Client: The target is the UPF0102 protein AUJ89_02515 from an unclassified Candidatus Omnitrophota organism, or possibly one domain of it.

Its sequence is: MAKTKEVGRWAECIAAHFLNIKGFKILSRNFNTRFGEIDIVAQGDGVIAFVEVRFRGKGSYLLPEETITYKKQQRIKTAASIYMNSFDLTDANVRFDVICVSKDKWFMLPNVRHIVDAF

My starting minibinder, 89 residues long, is: QFARRLRLYEDGFVFYVDDSSDPELREQQFLLYAAFLGLLPLVKAGRFDEAERQAERVAEEARRRGFNERIVARALRRFRRFVRRVRRQ

Where does it sit?

Consultant: The structures and effects I describe are computed predictions, and real binding may differ. The site combines a target helix bearing W10, C13, I14, H17, F18 and I21 with a hydrophobic target loop, F107 to P110. The binder's first strand and first helix lie against the target helix, and both its first and second helices meet the loop.

Client: The first step on the binder is E10->D + L32->M. What happens?

Consultant: E10, on the first strand, rests against target C13, while L32, on the first helix, grazes target L109. The pair is expected to reduce affinity, so the starting design remains the reference, meaning the best so far. The variant has no reliable bound structure, so contacts cannot explain the loss.

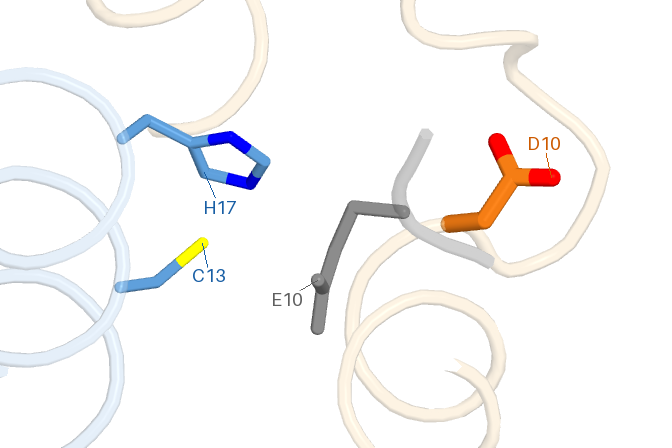
E10->D is shown near target C13 and H17, with the old side chain gray, the new one orange and target residues blue. Only one of the repeated predictions is pictured each time, with dashes for its possible hydrogen bonds; the text counts only contacts that most of the models share.

Client: What about F30->A + P41->E + E56->R?

Consultant: On the first helix, F30 nestles among target I14, H17, F18, I21 and V112, and P41 touches target E6. E56, on the second helix, has no steady partner. This step is expected to reduce affinity and is dropped. The new contacts are uncertain, but alanine may leave a hydrophobic hollow empty, and glutamate may repel target E6.

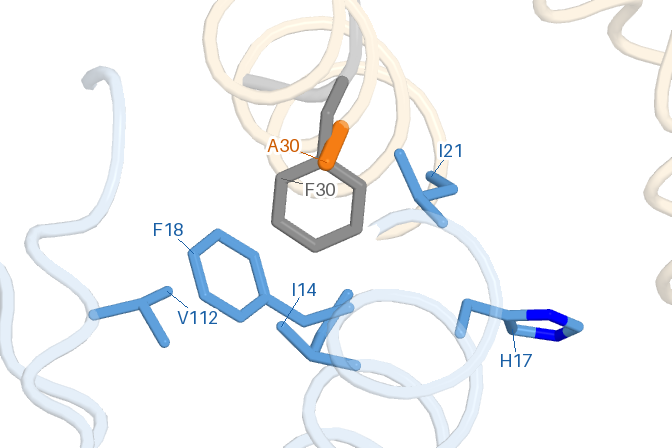
F30->A is shown with target I14, H17, F18, I21 and V112.

Client: And E10->R + A35->E + A62->G?

Consultant: E10 touches target C13. A35, on the first helix, sits against target L109, which A62 brushes from the second. A large reduction in affinity is expected, and the reference stands. No dependable placement emerges. A charge beside the hydrophobic loop could be costly, and glycine can loosen a helix, but no mutation is isolated here.

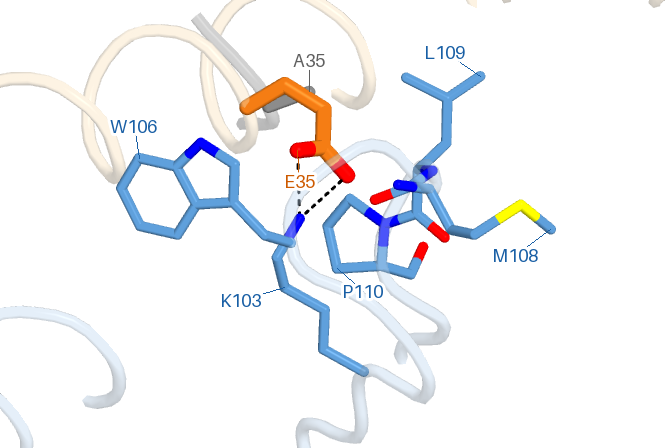
A35->E is shown with target K103, W106, M108, L109 and P110.

Client: What does L37->A do alone?

Consultant: L37, on the first helix, leans on target W10 and C13. Trimming it is expected to reduce affinity, so the reference is unchanged. The bound arrangement is unclear, though lost hydrophobic contact is a plausible cause.

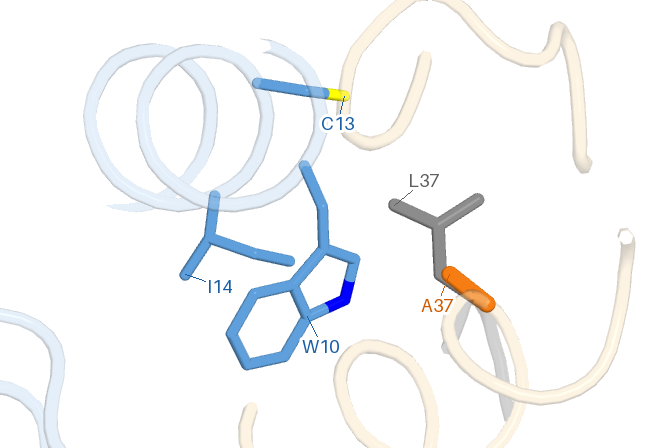
L37->A is laid onto the earlier design's pose, beside target W10, C13 and I14.

Client: How does Y33->F fare?

Consultant: Y33, also on the first helix, lies against target H17. This mutation is expected to enhance affinity and gives a new reference. F33 keeps that contact, while binder R26 loses its contact with target I21. Only a hydroxyl is removed, so perhaps it is awkward to bury without a hydrogen bond partner; the contacts alone do not explain the gain.

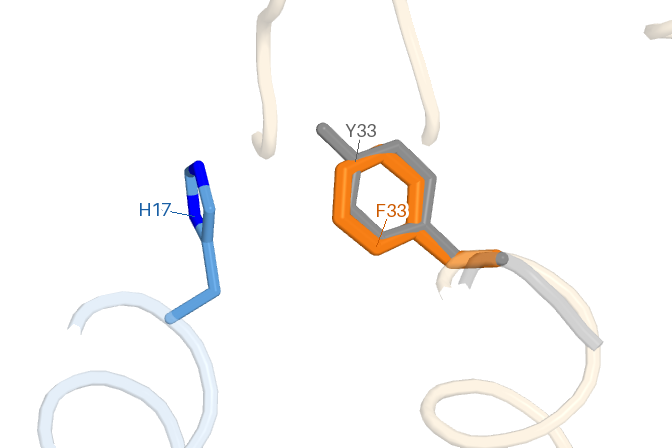
Y33->F is shown beside target H17.

Client: What about K44->R + R64->E?

Consultant: K44, on the first helix, has no lasting target contact, and R64, on the second, just reaches target M108. Enhanced affinity is expected, and both are carried forward. R44 forms a salt bridge with target E6, despite lying near the positive target R9. E64 makes no steady contact, while binder R57 now meets target M108. Arginine's reach and broad charged group may be what helps, though the two mutations are not separated.

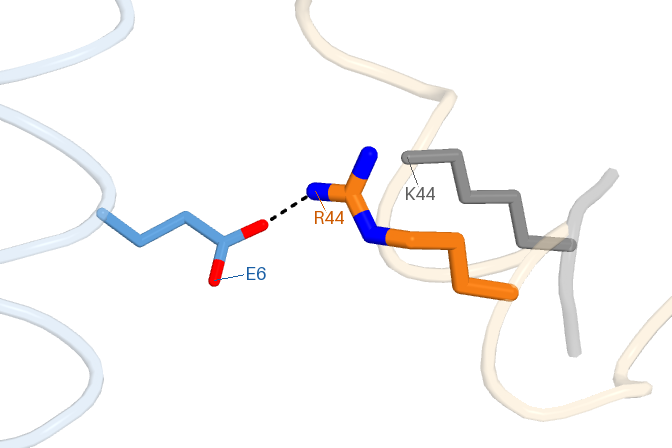
K44->R is shown beside target E6.

Client: Next is F33->Y + P41->E + E61->R.

Consultant: F33 touches target H17, and P41 target E6. E61, on the second helix, lies along target F107, M108 and L109 and hydrogen bonds to the backbone of M108 and L109. The combination is expected to reduce affinity sharply and is discarded. It cannot be placed with confidence. Arginine cannot accept backbone hydrogen bonds as a carboxylate does, which may matter, but the step also undoes Y33->F and puts an acid near target E6.

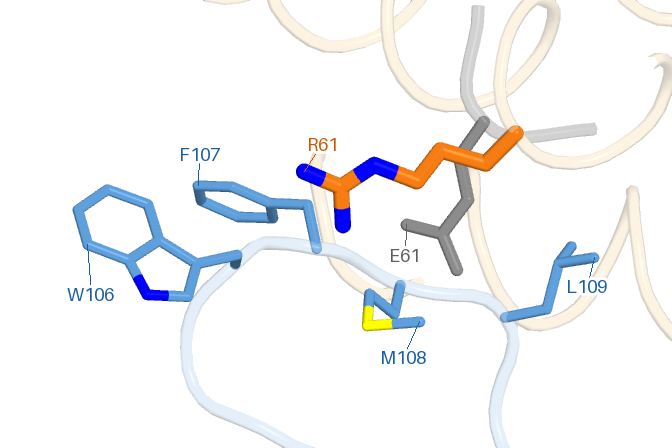
E61->R is shown with target W106, F107, M108 and L109.

Client: And A35->K by itself?

Consultant: A35 holds its methyl group against target L109. Lysine is expected to reduce affinity greatly, so alanine stays. There is no trustworthy structure, but both charges have now appeared here in large losses, suggesting a snug, nonpolar spot.

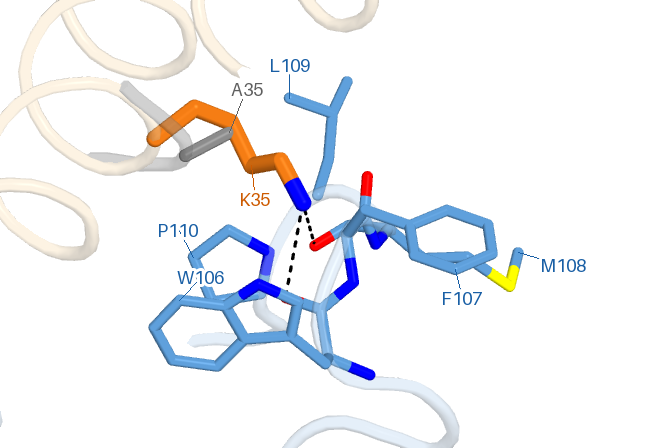
A35->K is shown with target W106 through P110.

Client: What comes of F30->W + F33->Q + G38->D?

Consultant: F30 occupies the patch around target F18, F33 rests on target H17, and G38, further along the same helix, skims target W10. Affinity is expected to be much reduced, and none is kept. With the placement unresolved, I can only suggest crowding by tryptophan, loss of an aromatic contact, or a poorly accommodated charge.

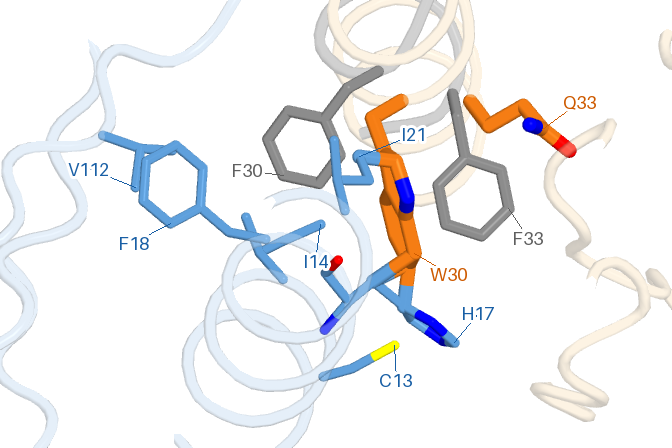
F30->W + F33->Q is shown with target C13, I14, H17, F18, I21 and V112.

Client: How about A62->L?

Consultant: A62 makes only glancing contact with target L109. Leucine is expected to reduce affinity severely, leaving the reference as it is. L62 does reach L109, and binder D11 gains a salt bridge with target R9. However, the binder's first helix loses the contacts of A35 with target L109 and F30 with target I14, along with the backbone hydrogen bond from A34 to target W10. The added bulk probably shifts that helix out of its seat.

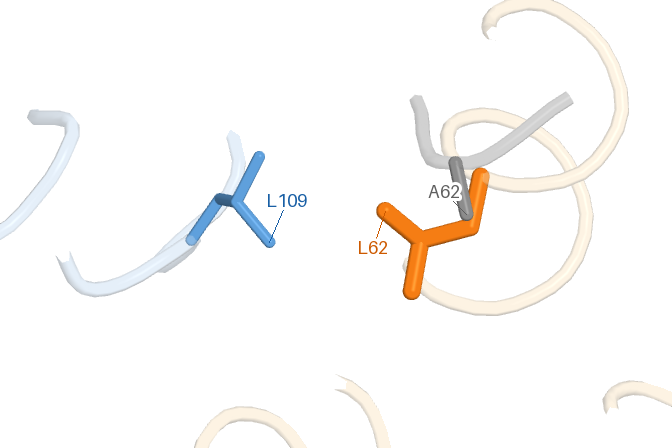
A62->L is shown beside target L109.

Client: What does Y9->E + E27->D do?

Consultant: Y9, on the first strand, grazes target H17, and E27, on the first helix, has no stable partner. Together they are expected to enhance affinity, and both join the reference. E9 still hardly meets H17, but D27 forms a salt bridge with target K22, which also lies near the positive binder R26. Binder L8 and E10 gain contacts with target I21 and H17, respectively. The charge pair or the closer strand could account for the gain.

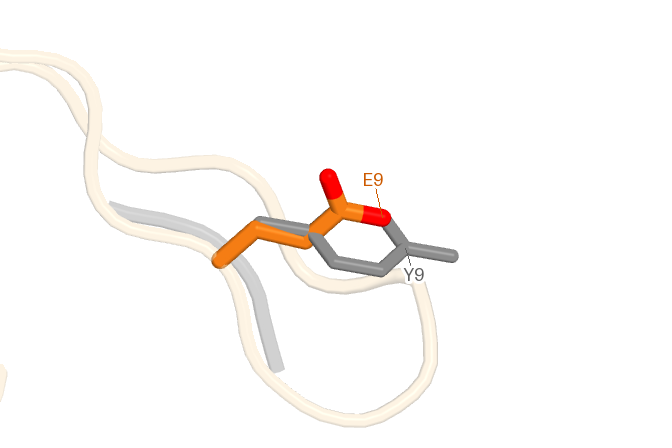
Y9->E is shown with no target residue close enough to be drawn.

Client: And E10->F + L37->A + L40->A?

Consultant: In the current reference, E10 touches target C13, hydrogen bonds to target H17 and forms a salt bridge with target R29. L37 now rests on target I14, while L40, on the same helix, has no steady contact. This step is expected to enhance affinity and becomes the reference. F10 spreads over target R9, W10 and C13, and A37 only brushes W10. Binder E9 gains a backbone hydrogen bond to target H17, F30 reaches target V112, and F33 reaches target I14. Since L37->A is unfavorable alone in an earlier design, the new ring may be taking over the surface that leucine covers there.

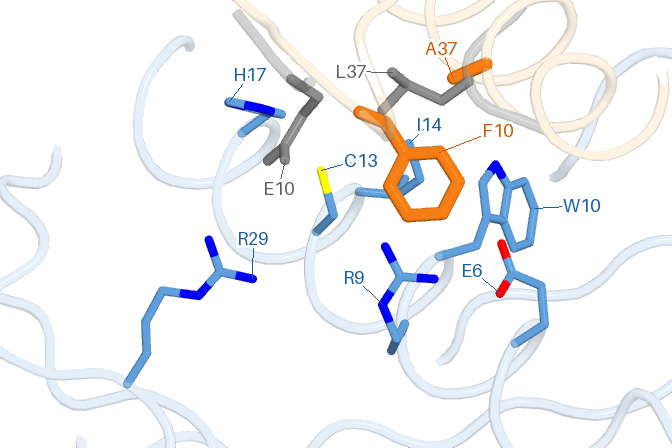
E10->F + L37->A is shown with target residues including R9, W10, C13, I14, H17 and R29.

Client: What about D19->N + A62->E?

Consultant: D19, on the second strand, lightly touches target I21, as A62 does target L109. Reduced affinity is expected, so neither is adopted. N19 remains peripheral. E62 presses on L109, while binder A35 loses that contact and binder Q54 and R57 lose target M108. The resemblance to A62->L suggests crowding again, although D19->N may contribute.

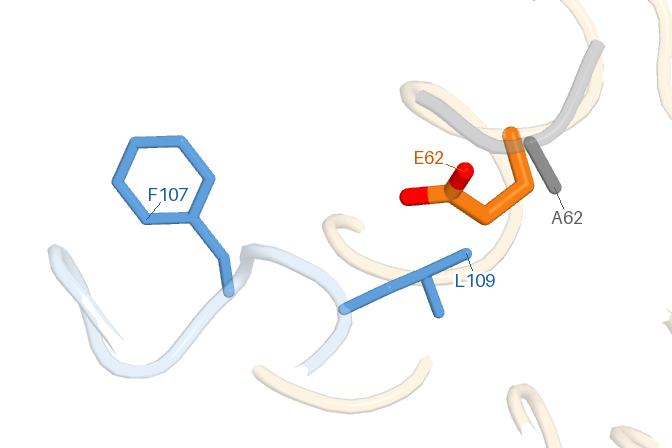
A62->E is shown with target F107 and L109.

Client: How does F10->N + F30->Y compare?

Consultant: F10 covers target R9, W10 and C13, and F30 sits among target I14, H17, F18, I21 and V112. The pair is expected to reduce affinity, and the reference holds. N10 retains only C13, and binder D11 loses the salt bridge it has with target R9 in the reference. Y30 keeps its neighbors and adds a hydrogen bond to the backbone of target I14. Losing the ring at position 10 seems the likelier cause, but burying a hydroxyl could also cost something.

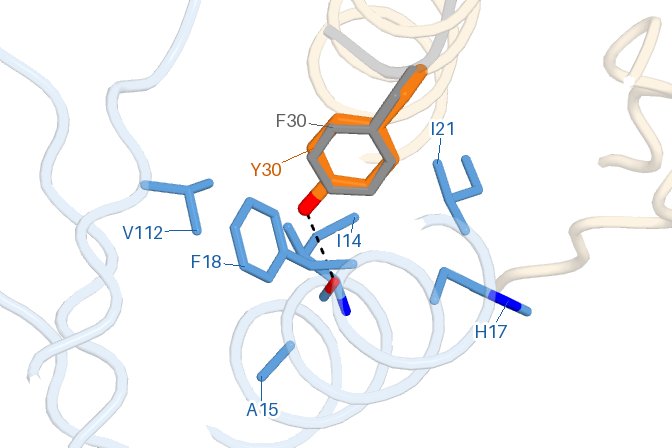
F30->Y is shown with target I14, A15, H17, F18, I21 and V112.

Client: And E61->D?

Consultant: E61 lies along target F107 to L109, hydrogen bonding to the loop backbone. Shortening it is expected to leave affinity about the same, so glutamate stays. D61 still touches target M108 and bonds to the backbone of target L109. Binder Q54, R57 and V58 lose M108, while binder L31 and L32 gain target P110 and L109, respectively. These exchanges may roughly cancel.

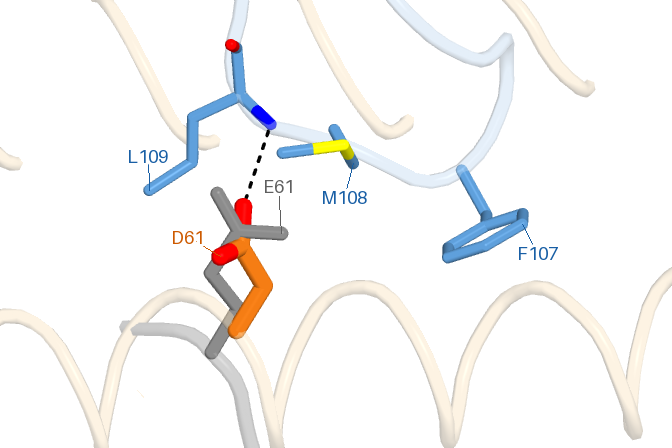
E61->D is shown with target F107, M108 and L109.

Client: What does F30->L do?

Consultant: F30 contacts target I14, H17, F18, I21 and V112. Little change in affinity is expected, and the reference keeps phenylalanine. L30 holds on to H17, F18 and I21, while binder R26 adds a hydrogen bond to the backbone of target I21. A sizeable aliphatic side chain apparently serves about as well as the ring.

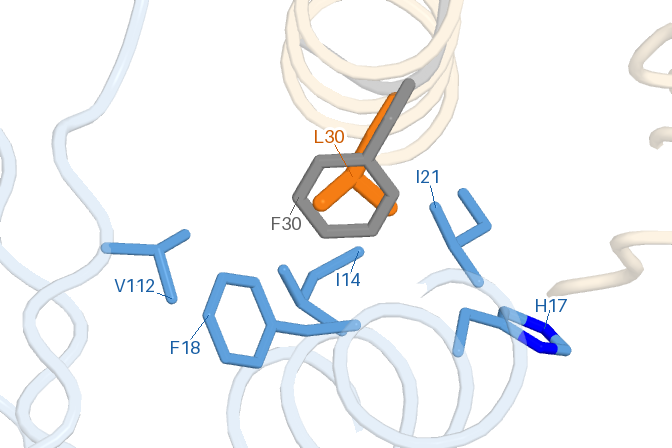
F30->L is shown with target I14, H17, F18, I21 and V112.

Client: Which design is best overall?

Consultant: The one carrying Y9->E + E10->F + E27->D + Y33->F + L37->A + L40->A + K44->R + R64->E. Together these are expected to enhance affinity greatly over the start.

Its sequence is: QFARRLRLEFDGFVFYVDDSSDPELRDQQFLLFAAFAGLAPLVRAGRFDEAERQAERVAEEARERGFNERIVARALRRFRRFVRRVRRQ

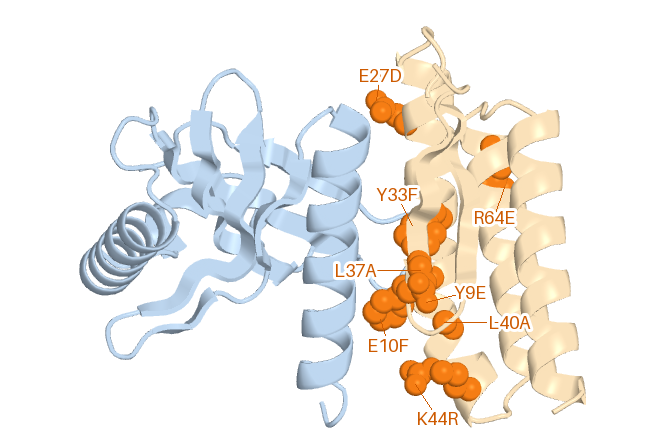
The whole final complex is shown with the target pale blue, the binder pale orange and the side chains that differ from the start as orange spheres.

Client: So what does this target want from a binder?

Consultant: The predictions favor hydrophobic cover along the target helix: phenylalanine at binder positions 10 and 33, and phenylalanine or leucine at 30. Alanine at 37 is accepted in the design that also gains F10. At the target loop, they favor small alanines at binder positions 35 and 62, and an acid at 61, either glutamate or aspartate, to hydrogen bond to the backbone. Around the edge, binder R44 and D27 pair with target E6 and K22, though each arrives with another mutation and its own share is uncertain.

The clearest things to avoid are lysine at 35 and extra bulk at 62. Glutamate at 35 or 41, arginine at 61, asparagine at 10, and alanine or tryptophan at 30 also look unfavorable, but that evidence comes only from combined mutations.